Antibody substitutions against a DUF2442 domain protein

The target is a DUF2442 domain-containing protein from Desulfuromonadia.

Target sequence: MQQVDVLPDYRLFVRFLDGLEGYVNMKSFLFSDQVGVFVDLRDPDRFTQAALVYGAVTWPGDLDLAPDAMYDQIKAVGEWNLD

The binder is an antibody Fv, starting as: VH: QVKLVESGGGVVQPGRSLRLSCEASGFEFSDHGMHWVRQAPGKGLEWVAVIYANGSLKYYADSVKGRFTISRDNSKNTVFMQMDSLRAEDTAVYYCHRGSPSENKYFSYWGQGTLVTVSS VL: DIQMTQSPSTLSASVGDRVTITCRASQFDDYYFAWYQQKPGKAPKLLIYKASNLESGVPSRFSGSGSETHFTLTISSLQPDDVATYYCQERDIFTLTFGQGTKVEIK

Predicted complex (target, then binder):
Amino acid sequence: MQQVDVLPDYRLFVRFLDGLEGYVNMKSFLFSDQVGVFVDLRDPDRFTQAALVYGAVTWPGDLDLAPDAMYDQIKAVGEWNLD
Amino acid sequence: QVKLVESGGGVVQPGRSLRLSCEASGFEFSDHGMHWVRQAPGKGLEWVAVIYANGSLKYYADSVKGRFTISRDNSKNTVFMQMDSLRAEDTAVYYCHRGSPSENKYFSYWGQGTLVTVSS
Amino acid sequence: DIQMTQSPSTLSASVGDRVTITCRASQFDDYYFAWYQQKPGKAPKLLIYKASNLESGVPSRFSGSGSETHFTLTISSLQPDDVATYYCQERDIFTLTFGQGTKVEIK
């Protein structure tokens, strides 16, 4: 992954090394009962700390999103809607 | 112990500029979004602007958009607000504020405020 | 885009009275909803966070309740130290919005 940008409403813009780009929508997941260890990302101060670590979108505390699942969803539909 | 200290307030004529500063200590400044909140004399609290930790996300109240610019210098633990084209209605105490939720707590810290008076 | 309406604007009550302040918000998000107390010449002080959680060091006579678009701050027995202006606050995720304030006075 080449780029991650934090957007309003718990969204990310991402671009992969091959030029594939799209959006990751996290709001529904973050406020669901399935949030688990990601609950801290409800804090905008934490969510805005998204960075690339070894090509994966990562937050402090080693919270990351699977880049293969993200790529497949963005390639198929243009976005990944976490739920 | 978290501490926020504002400075740079003063008396200026309409149309002039001021630069506010807020120096932070007692926490990892680079990890937190920083807000400016103002209060006109005898009036309520009005949120003005925010800059998030990476410095790339900024939001402004409609009343100041295009005239005020928020910025930060993480090496100096300081947030700034450049206020251009000041108007009488910008007269207020300006507070630096760090506020964020966490799982079991809401961290809420305020400075003492700095007074800006826009008057001829 | 958040619209907040706080009432009453001014409230006068006797020591020991139960007082209630209400706030209507355009969004229902208990996670970001807070109440602040402000005394003259001082910065605001957090009382209640996440709509109903009491901040450490705040007297237990303060409580918060509500959900969806209606929120309430209650002082079960008003004390002289509670003379202040109270603000509700919510968050459009990245930005803040404050209610207009309620000034509480002793008769």

The site combines strand residues Val6 to Pro8, the neighbouring Asp9 and Tyr10, helical Lys27 and Phe31, and a largely helical stretch from Arg42 to Ala50. Binder residues are marked HC (heavy chain) or LC (light chain) and numbered sequentially along each chain; unmarked residues are the target's.

All structures and binding outcomes here are computed, not measured. Each variant is compared with the parent sequence, the best design up to that point.

What's the effect of HC N54K/LC Y32L on binding?

Prediction: Positive. In CDR-H2, HC Asn54 only grazes Thr48, whereas the longer lysine lies against Gln49 and hydrogen-bonds to the Ala50 backbone. In CDR-L1, leucine keeps the tyrosine's Pro44 contact but gives up hydrogen bonds to Tyr10 and the Arg42 backbone. LC Arg91 gains a salt bridge with Asp45. Either substitution could be responsible, and both carry forward.

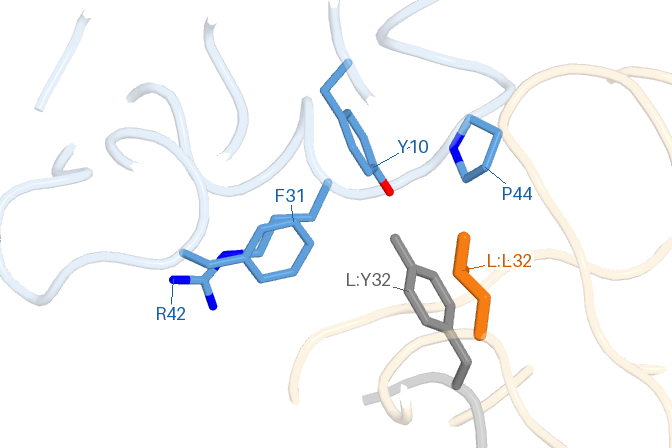
LC Y32L near Tyr10, Phe31, Arg42 and Pro44, with the old side chain gray, the new one orange and target residues blue. Only one of the repeated predictions is pictured each time, with dashes for its possible hydrogen bonds; the text follows the consensus of the predictions, so the two can differ.

If we make HC H32Y/LC F94D, do we lose affinity?

Prediction: No, we gain it. In CDR-H1, tyrosine rests against Asp45, replacing the histidine's hydrogen bond. In CDR-L3, phenylalanine covers Val6, Leu7, Pro8 and Thr48, while aspartate touches only Pro8. The smaller residue may make room for neighbours, since HC Leu57 now reaches Val6 and HC Tyr59 reaches Pro8. LC Asp92 also pairs with Lys27. Both substitutions join the parent sequence.

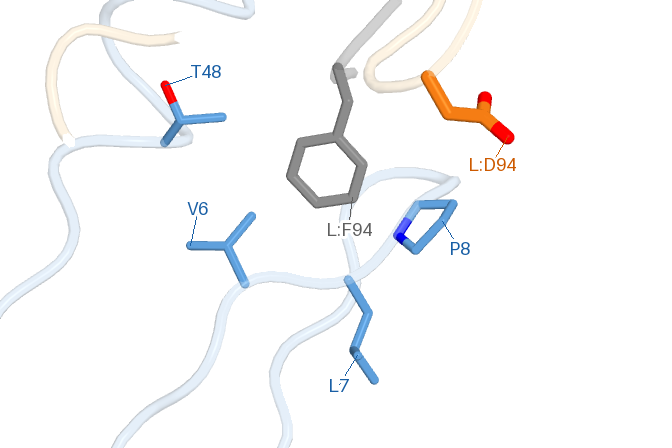
LC F94D beside Val6, Leu7, Pro8 and Thr48.

Does binding get worse or better with LC D29S?

Prediction: Most likely neither. Serine in CDR-L1 loses the aspartate's salt bridge with Lys27 and most of its contact with Phe31, so these seem dispensable. The parent sequence stays.

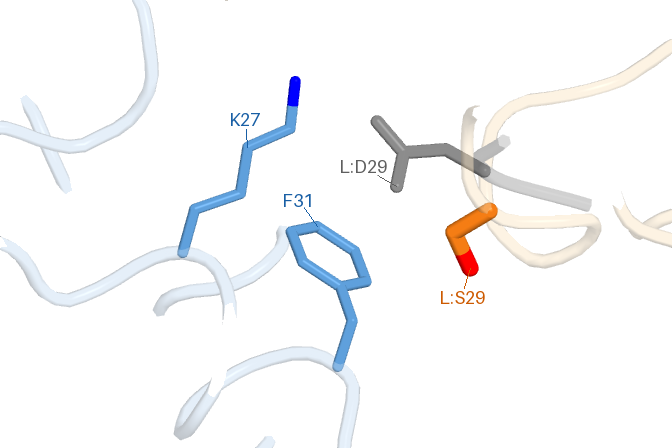
LC D29S beside Lys27 and Phe31.

Does HC L57F/LC Y31F affect how the antibody binds?

Prediction: It seems to: binding weakens sharply. No reliable complex emerges. In the parent sequence, HC Leu57 in CDR-H2 sits against Val6 and Thr48, and LC Tyr31 in CDR-L1 against Phe31 and Arg42. A ring may crowd the first site, or the missing hydroxyl may matter at the second.

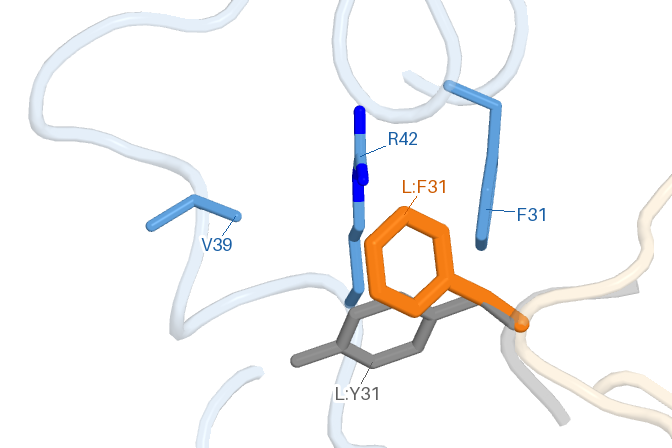
LC Y31F near Phe31, Val39 and Arg42, overlaid on the parent sequence's pose.

Does HC L57K/LC Q27D outperform the parent sequence at binding?

Prediction: No, it underperforms badly. The model finds no convincing placement. Lysine puts a charge where HC Leu57 makes nonpolar contact with Val6 and Thr48, plausibly a poor match. Aspartate in CDR-L1 replaces a glutamine that hydrogen-bonds to Lys27, and may share the blame.

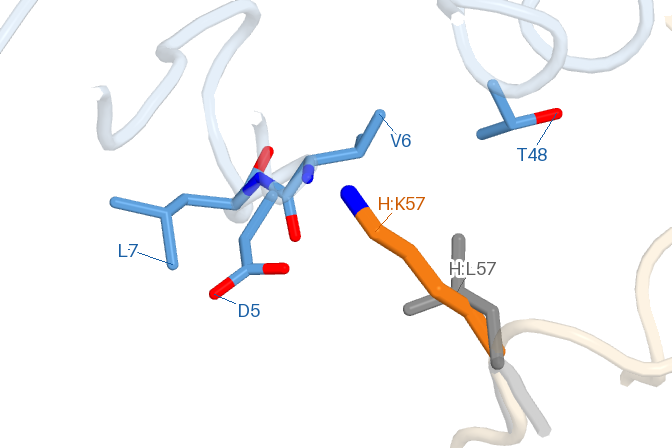
HC L57K near Asp5, Val6, Leu7 and Thr48, overlaid on the parent sequence's pose.

What's the effect of HC G99Y on binding?

Prediction: Neutral. Glycine and tyrosine at this CDR-H3 position both just brush Asp45. HC Ser100 and HC Ser102 gain hydrogen bonds to Asp43 without a net benefit, and the substitution is not kept.

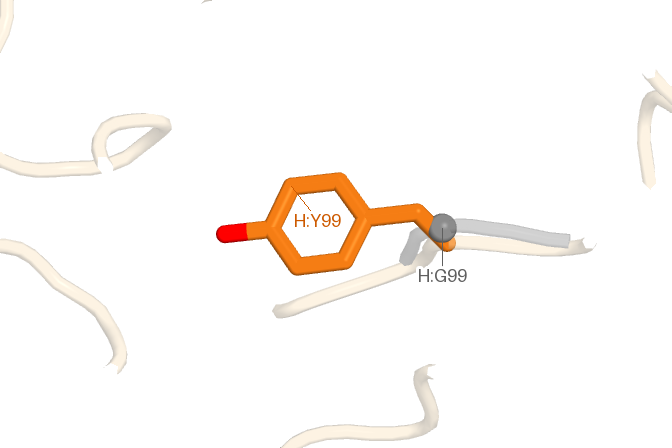
HC G99Y, with no target residue close enough to draw.

If we make LC D29N/R91H, do we lose affinity?

Prediction: Yes, it falls steeply. Asparagine keeps the Phe31 contact but loses the Lys27 salt bridge. In CDR-L3, histidine still meets Pro44 but lacks the arginine's salt bridge with Asp45, and HC Tyr52 also leaves Asp45. Since serine is tolerated at LC 29, replacing the arginine is the likelier cause.

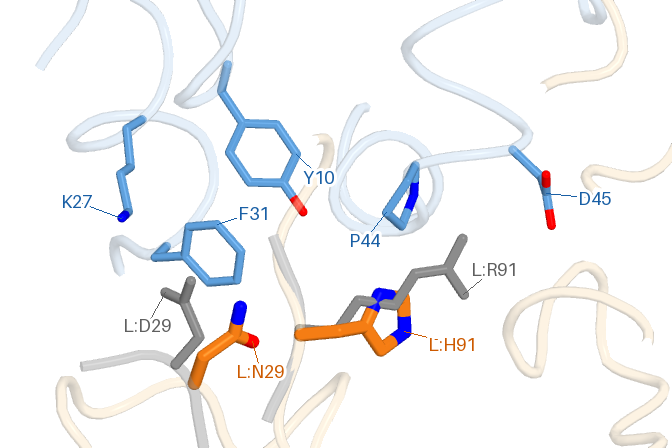
LC D29N/R91H among Tyr10, Lys27, Phe31, Pro44 and Asp45.

Does binding get worse or better with LC D92V/I93W?

Prediction: Much worse, most likely. In CDR-L3, valine removes a negative charge near Asp9 but also a salt bridge with Lys27. Tryptophan keeps the isoleucine's contacts with Pro8, Tyr10, Pro44, Phe47 and Thr48, adding Val6 and Asp9. Its bulk may displace neighbours: HC Leu57 loses Thr48 and HC Tyr59 loses Pro8.

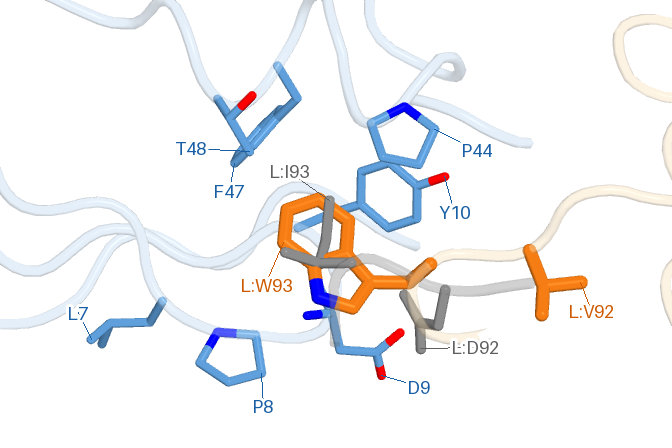
LC D92V/I93W near Leu7 to Tyr10, Pro44, Phe47 and Thr48.

Does HC D31N/LC D94F affect how the antibody binds?

Prediction: It seems to: binding weakens greatly. Asparagine in CDR-H1 trades faint contact with Asp45 and Gln49 for a backbone hydrogen bond to Arg46. The restored phenylalanine again covers Val6, Leu7, Pro8 and Thr48, while HC Leu57 loses Val6, HC Tyr59 loses Pro8 and HC Tyr52 loses Pro44. This fits crowding by the ring, though neither substitution is isolated.

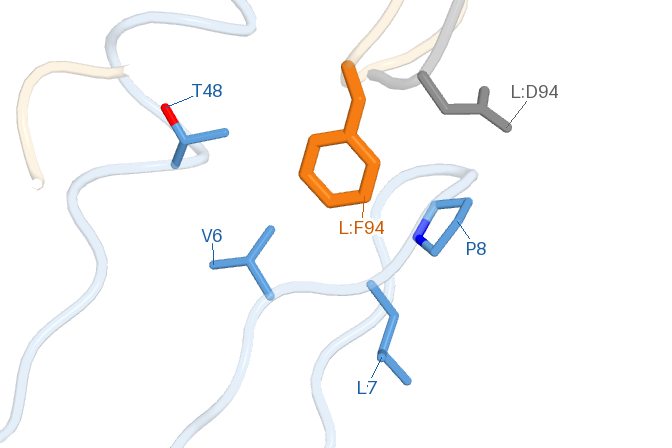
LC D94F beside Val6, Leu7, Pro8 and Thr48.

Does LC D29E/R91F outperform the parent sequence at binding?

Prediction: No, it falls far short. The complex cannot be modelled with confidence. Glutamate preserves the charge facing Lys27, whereas phenylalanine cannot reproduce LC Arg91's pairing with Asp45, which makes it the stronger suspect.

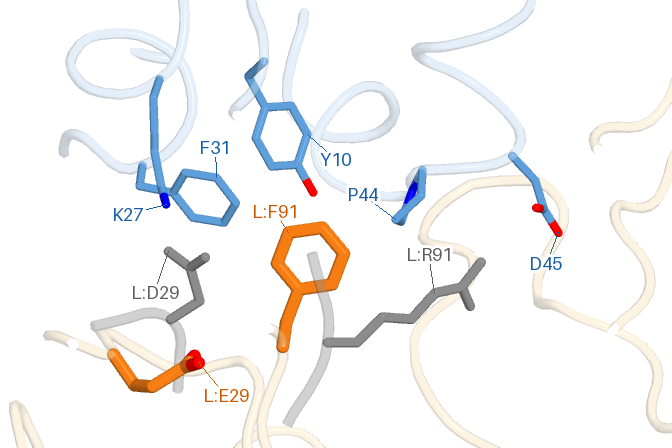
LC D29E/R91F among Tyr10, Lys27, Phe31, Pro44 and Asp45, overlaid on the parent sequence's pose.

What's the effect of HC G99S/LC R91K on binding, in brief?

Prediction: Strongly negative. No dependable pose is found. HC 99 hardly meets the target and accepts tyrosine, so suspicion falls on the lysine. It keeps the positive charge, suggesting that arginine's reach or flat tip matters beside Pro44 and Asp45.

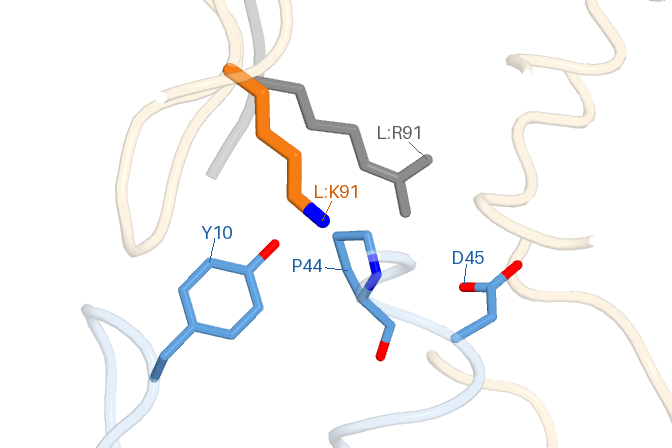
LC R91K near Tyr10, Pro44 and Asp45, overlaid on the parent sequence's pose.

If we make HC P101F, do we lose affinity?

Prediction: No, we gain it. Both residues lie against Asp43 from CDR-H3, but phenylalanine adds a backbone hydrogen bond to it, plausibly using the amide hydrogen that proline lacks. LC Arg91 loses its Asp45 salt bridge, so that bond alone may not explain the arginine's value. This variant becomes the parent sequence.

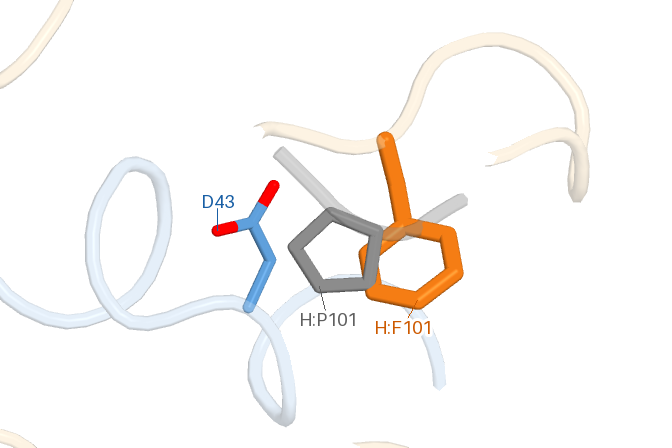
HC P101F beside Asp43.

Does binding get worse or better with HC A53P/LC D29I?

Prediction: Worse, most likely. Proline in CDR-H2 meets Gln49 more fully than alanine does, but HC Asp31 loses its backbone hydrogen bond there. Isoleucine drops the aspartate's Phe31 contact, while LC Gln27 loses Lys27 and LC Ile93 loses Thr48. These losses may outweigh the returning salt bridge between LC Arg91 and Asp45.

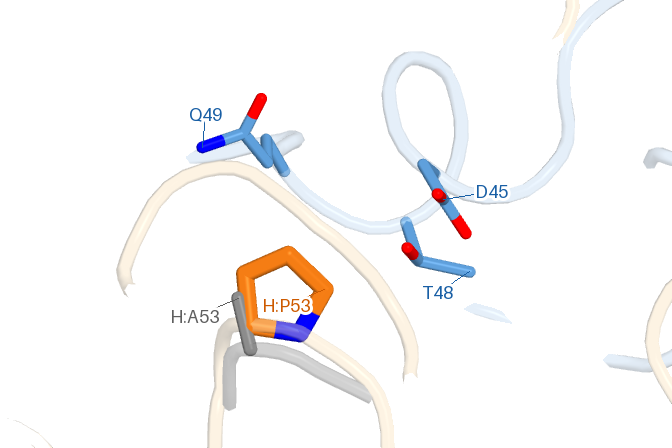
HC A53P near Asp45, Thr48 and Gln49.

Does HC E28T affect how the antibody binds?

Prediction: It doesn't appear to. Neither residue at this CDR-H1 position makes lasting contact with the target, and the parent sequence stands.

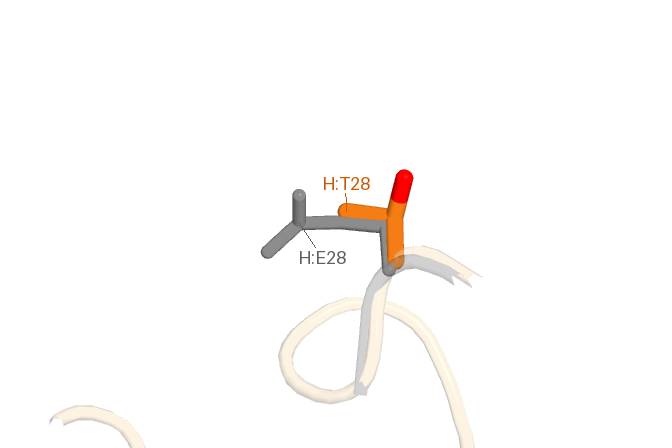
HC E28T, with no target residue close enough to draw.

Does HC L57Y/LC L32I outperform the parent sequence at binding?

Prediction: No, it underperforms by a wide margin. The antibody has no trustworthy placement. LC Leu32 only skims Tyr10, Phe31, Arg42 and Pro44, though isoleucine's branching could disturb its loop. HC Leu57 is again replaced in a failing variant, suggesting that the space by Val6 and Thr48 suits leucine.

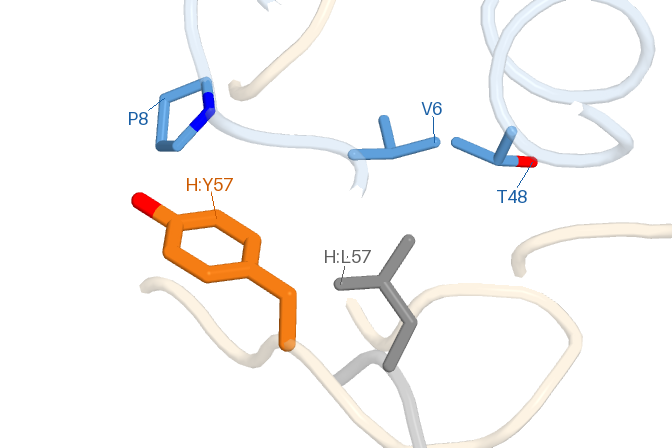
HC L57Y near Val6, Pro8 and Thr48, overlaid on the parent sequence's pose.

What's the effect of HC F101I on binding?

Prediction: Negative. Isoleucine keeps both the packing and the backbone hydrogen bond with Asp43, so local contacts don't explain the decline. LC Gln27 does lose its hydrogen bond to Lys27. Phenylalanine apparently offers more than a free backbone amide, and it stays.

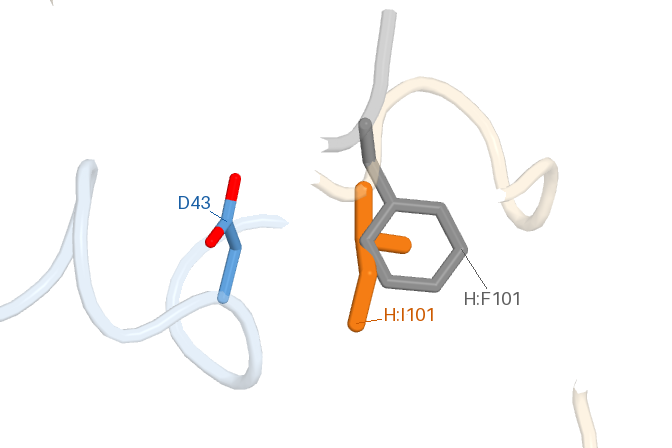
HC F101I beside Asp43.

If we make HC Y59I, do we lose affinity?

Prediction: Yes, it drops sharply. No credible complex remains. The CDR-H2 tyrosine rests against Pro8, and aromatic rings pair well with proline, a fit that the shorter, branched isoleucine probably cannot supply.

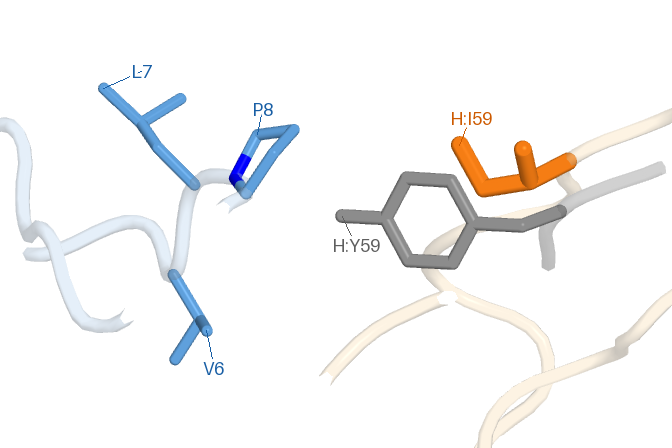
HC Y59I near Val6, Leu7 and Pro8.

The best design overall carries HC H32Y/N54K/P101F and LC Y32L/F94D. It has a confidently modelled interface and is predicted to bind far better than the start.

Final sequence: VH: QVKLVESGGGVVQPGRSLRLSCEASGFEFSDYGMHWVRQAPGKGLEWVAVIYAKGSLKYYADSVKGRFTISRDNSKNTVFMQMDSLRAEDTAVYYCHRGSFSENKYFSYWGQGTLVTVSS VL: DIQMTQSPSTLSASVGDRVTITCRASQFDDYLFAWYQQKPGKAPKLLIYKASNLESGVPSRFSGSGSETHFTLTISSLQPDDVATYYCQERDIDTLTFGQGTKVEIK

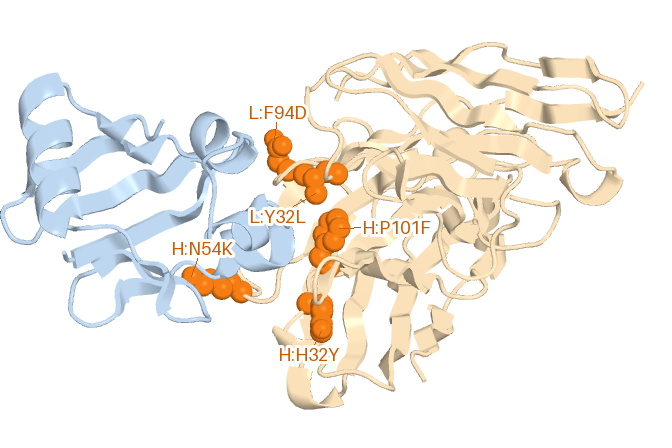
The final complex, with the target pale blue, the binder pale orange and side chains that differ from the start as orange spheres.

The predictions favor a fitted nonpolar core: HC Tyr59 on Pro8, HC Leu57 on Val6 and Thr48, HC Tyr52 on Pro44 and Thr48, and LC Ile93 among Pro8, Tyr10, Pro44, Phe47 and Thr48. Around it they favor phenylalanine at HC 101 against Asp43, arginine at LC 91, lysine at HC 54 reaching the Ala50 backbone, and a small aspartate at LC 94. HC 28, HC 99 and LC 29 each tolerate the single substitution tried.

They argue against isoleucine at HC 59 or HC 101, rings or a positive charge at HC 57, replacing LC Arg91, and bulky rings at LC 93 or LC 94. Only the preferences at HC 59 and HC 101 rest on single substitutions; the others come from paired changes or modelled contacts and are less certain.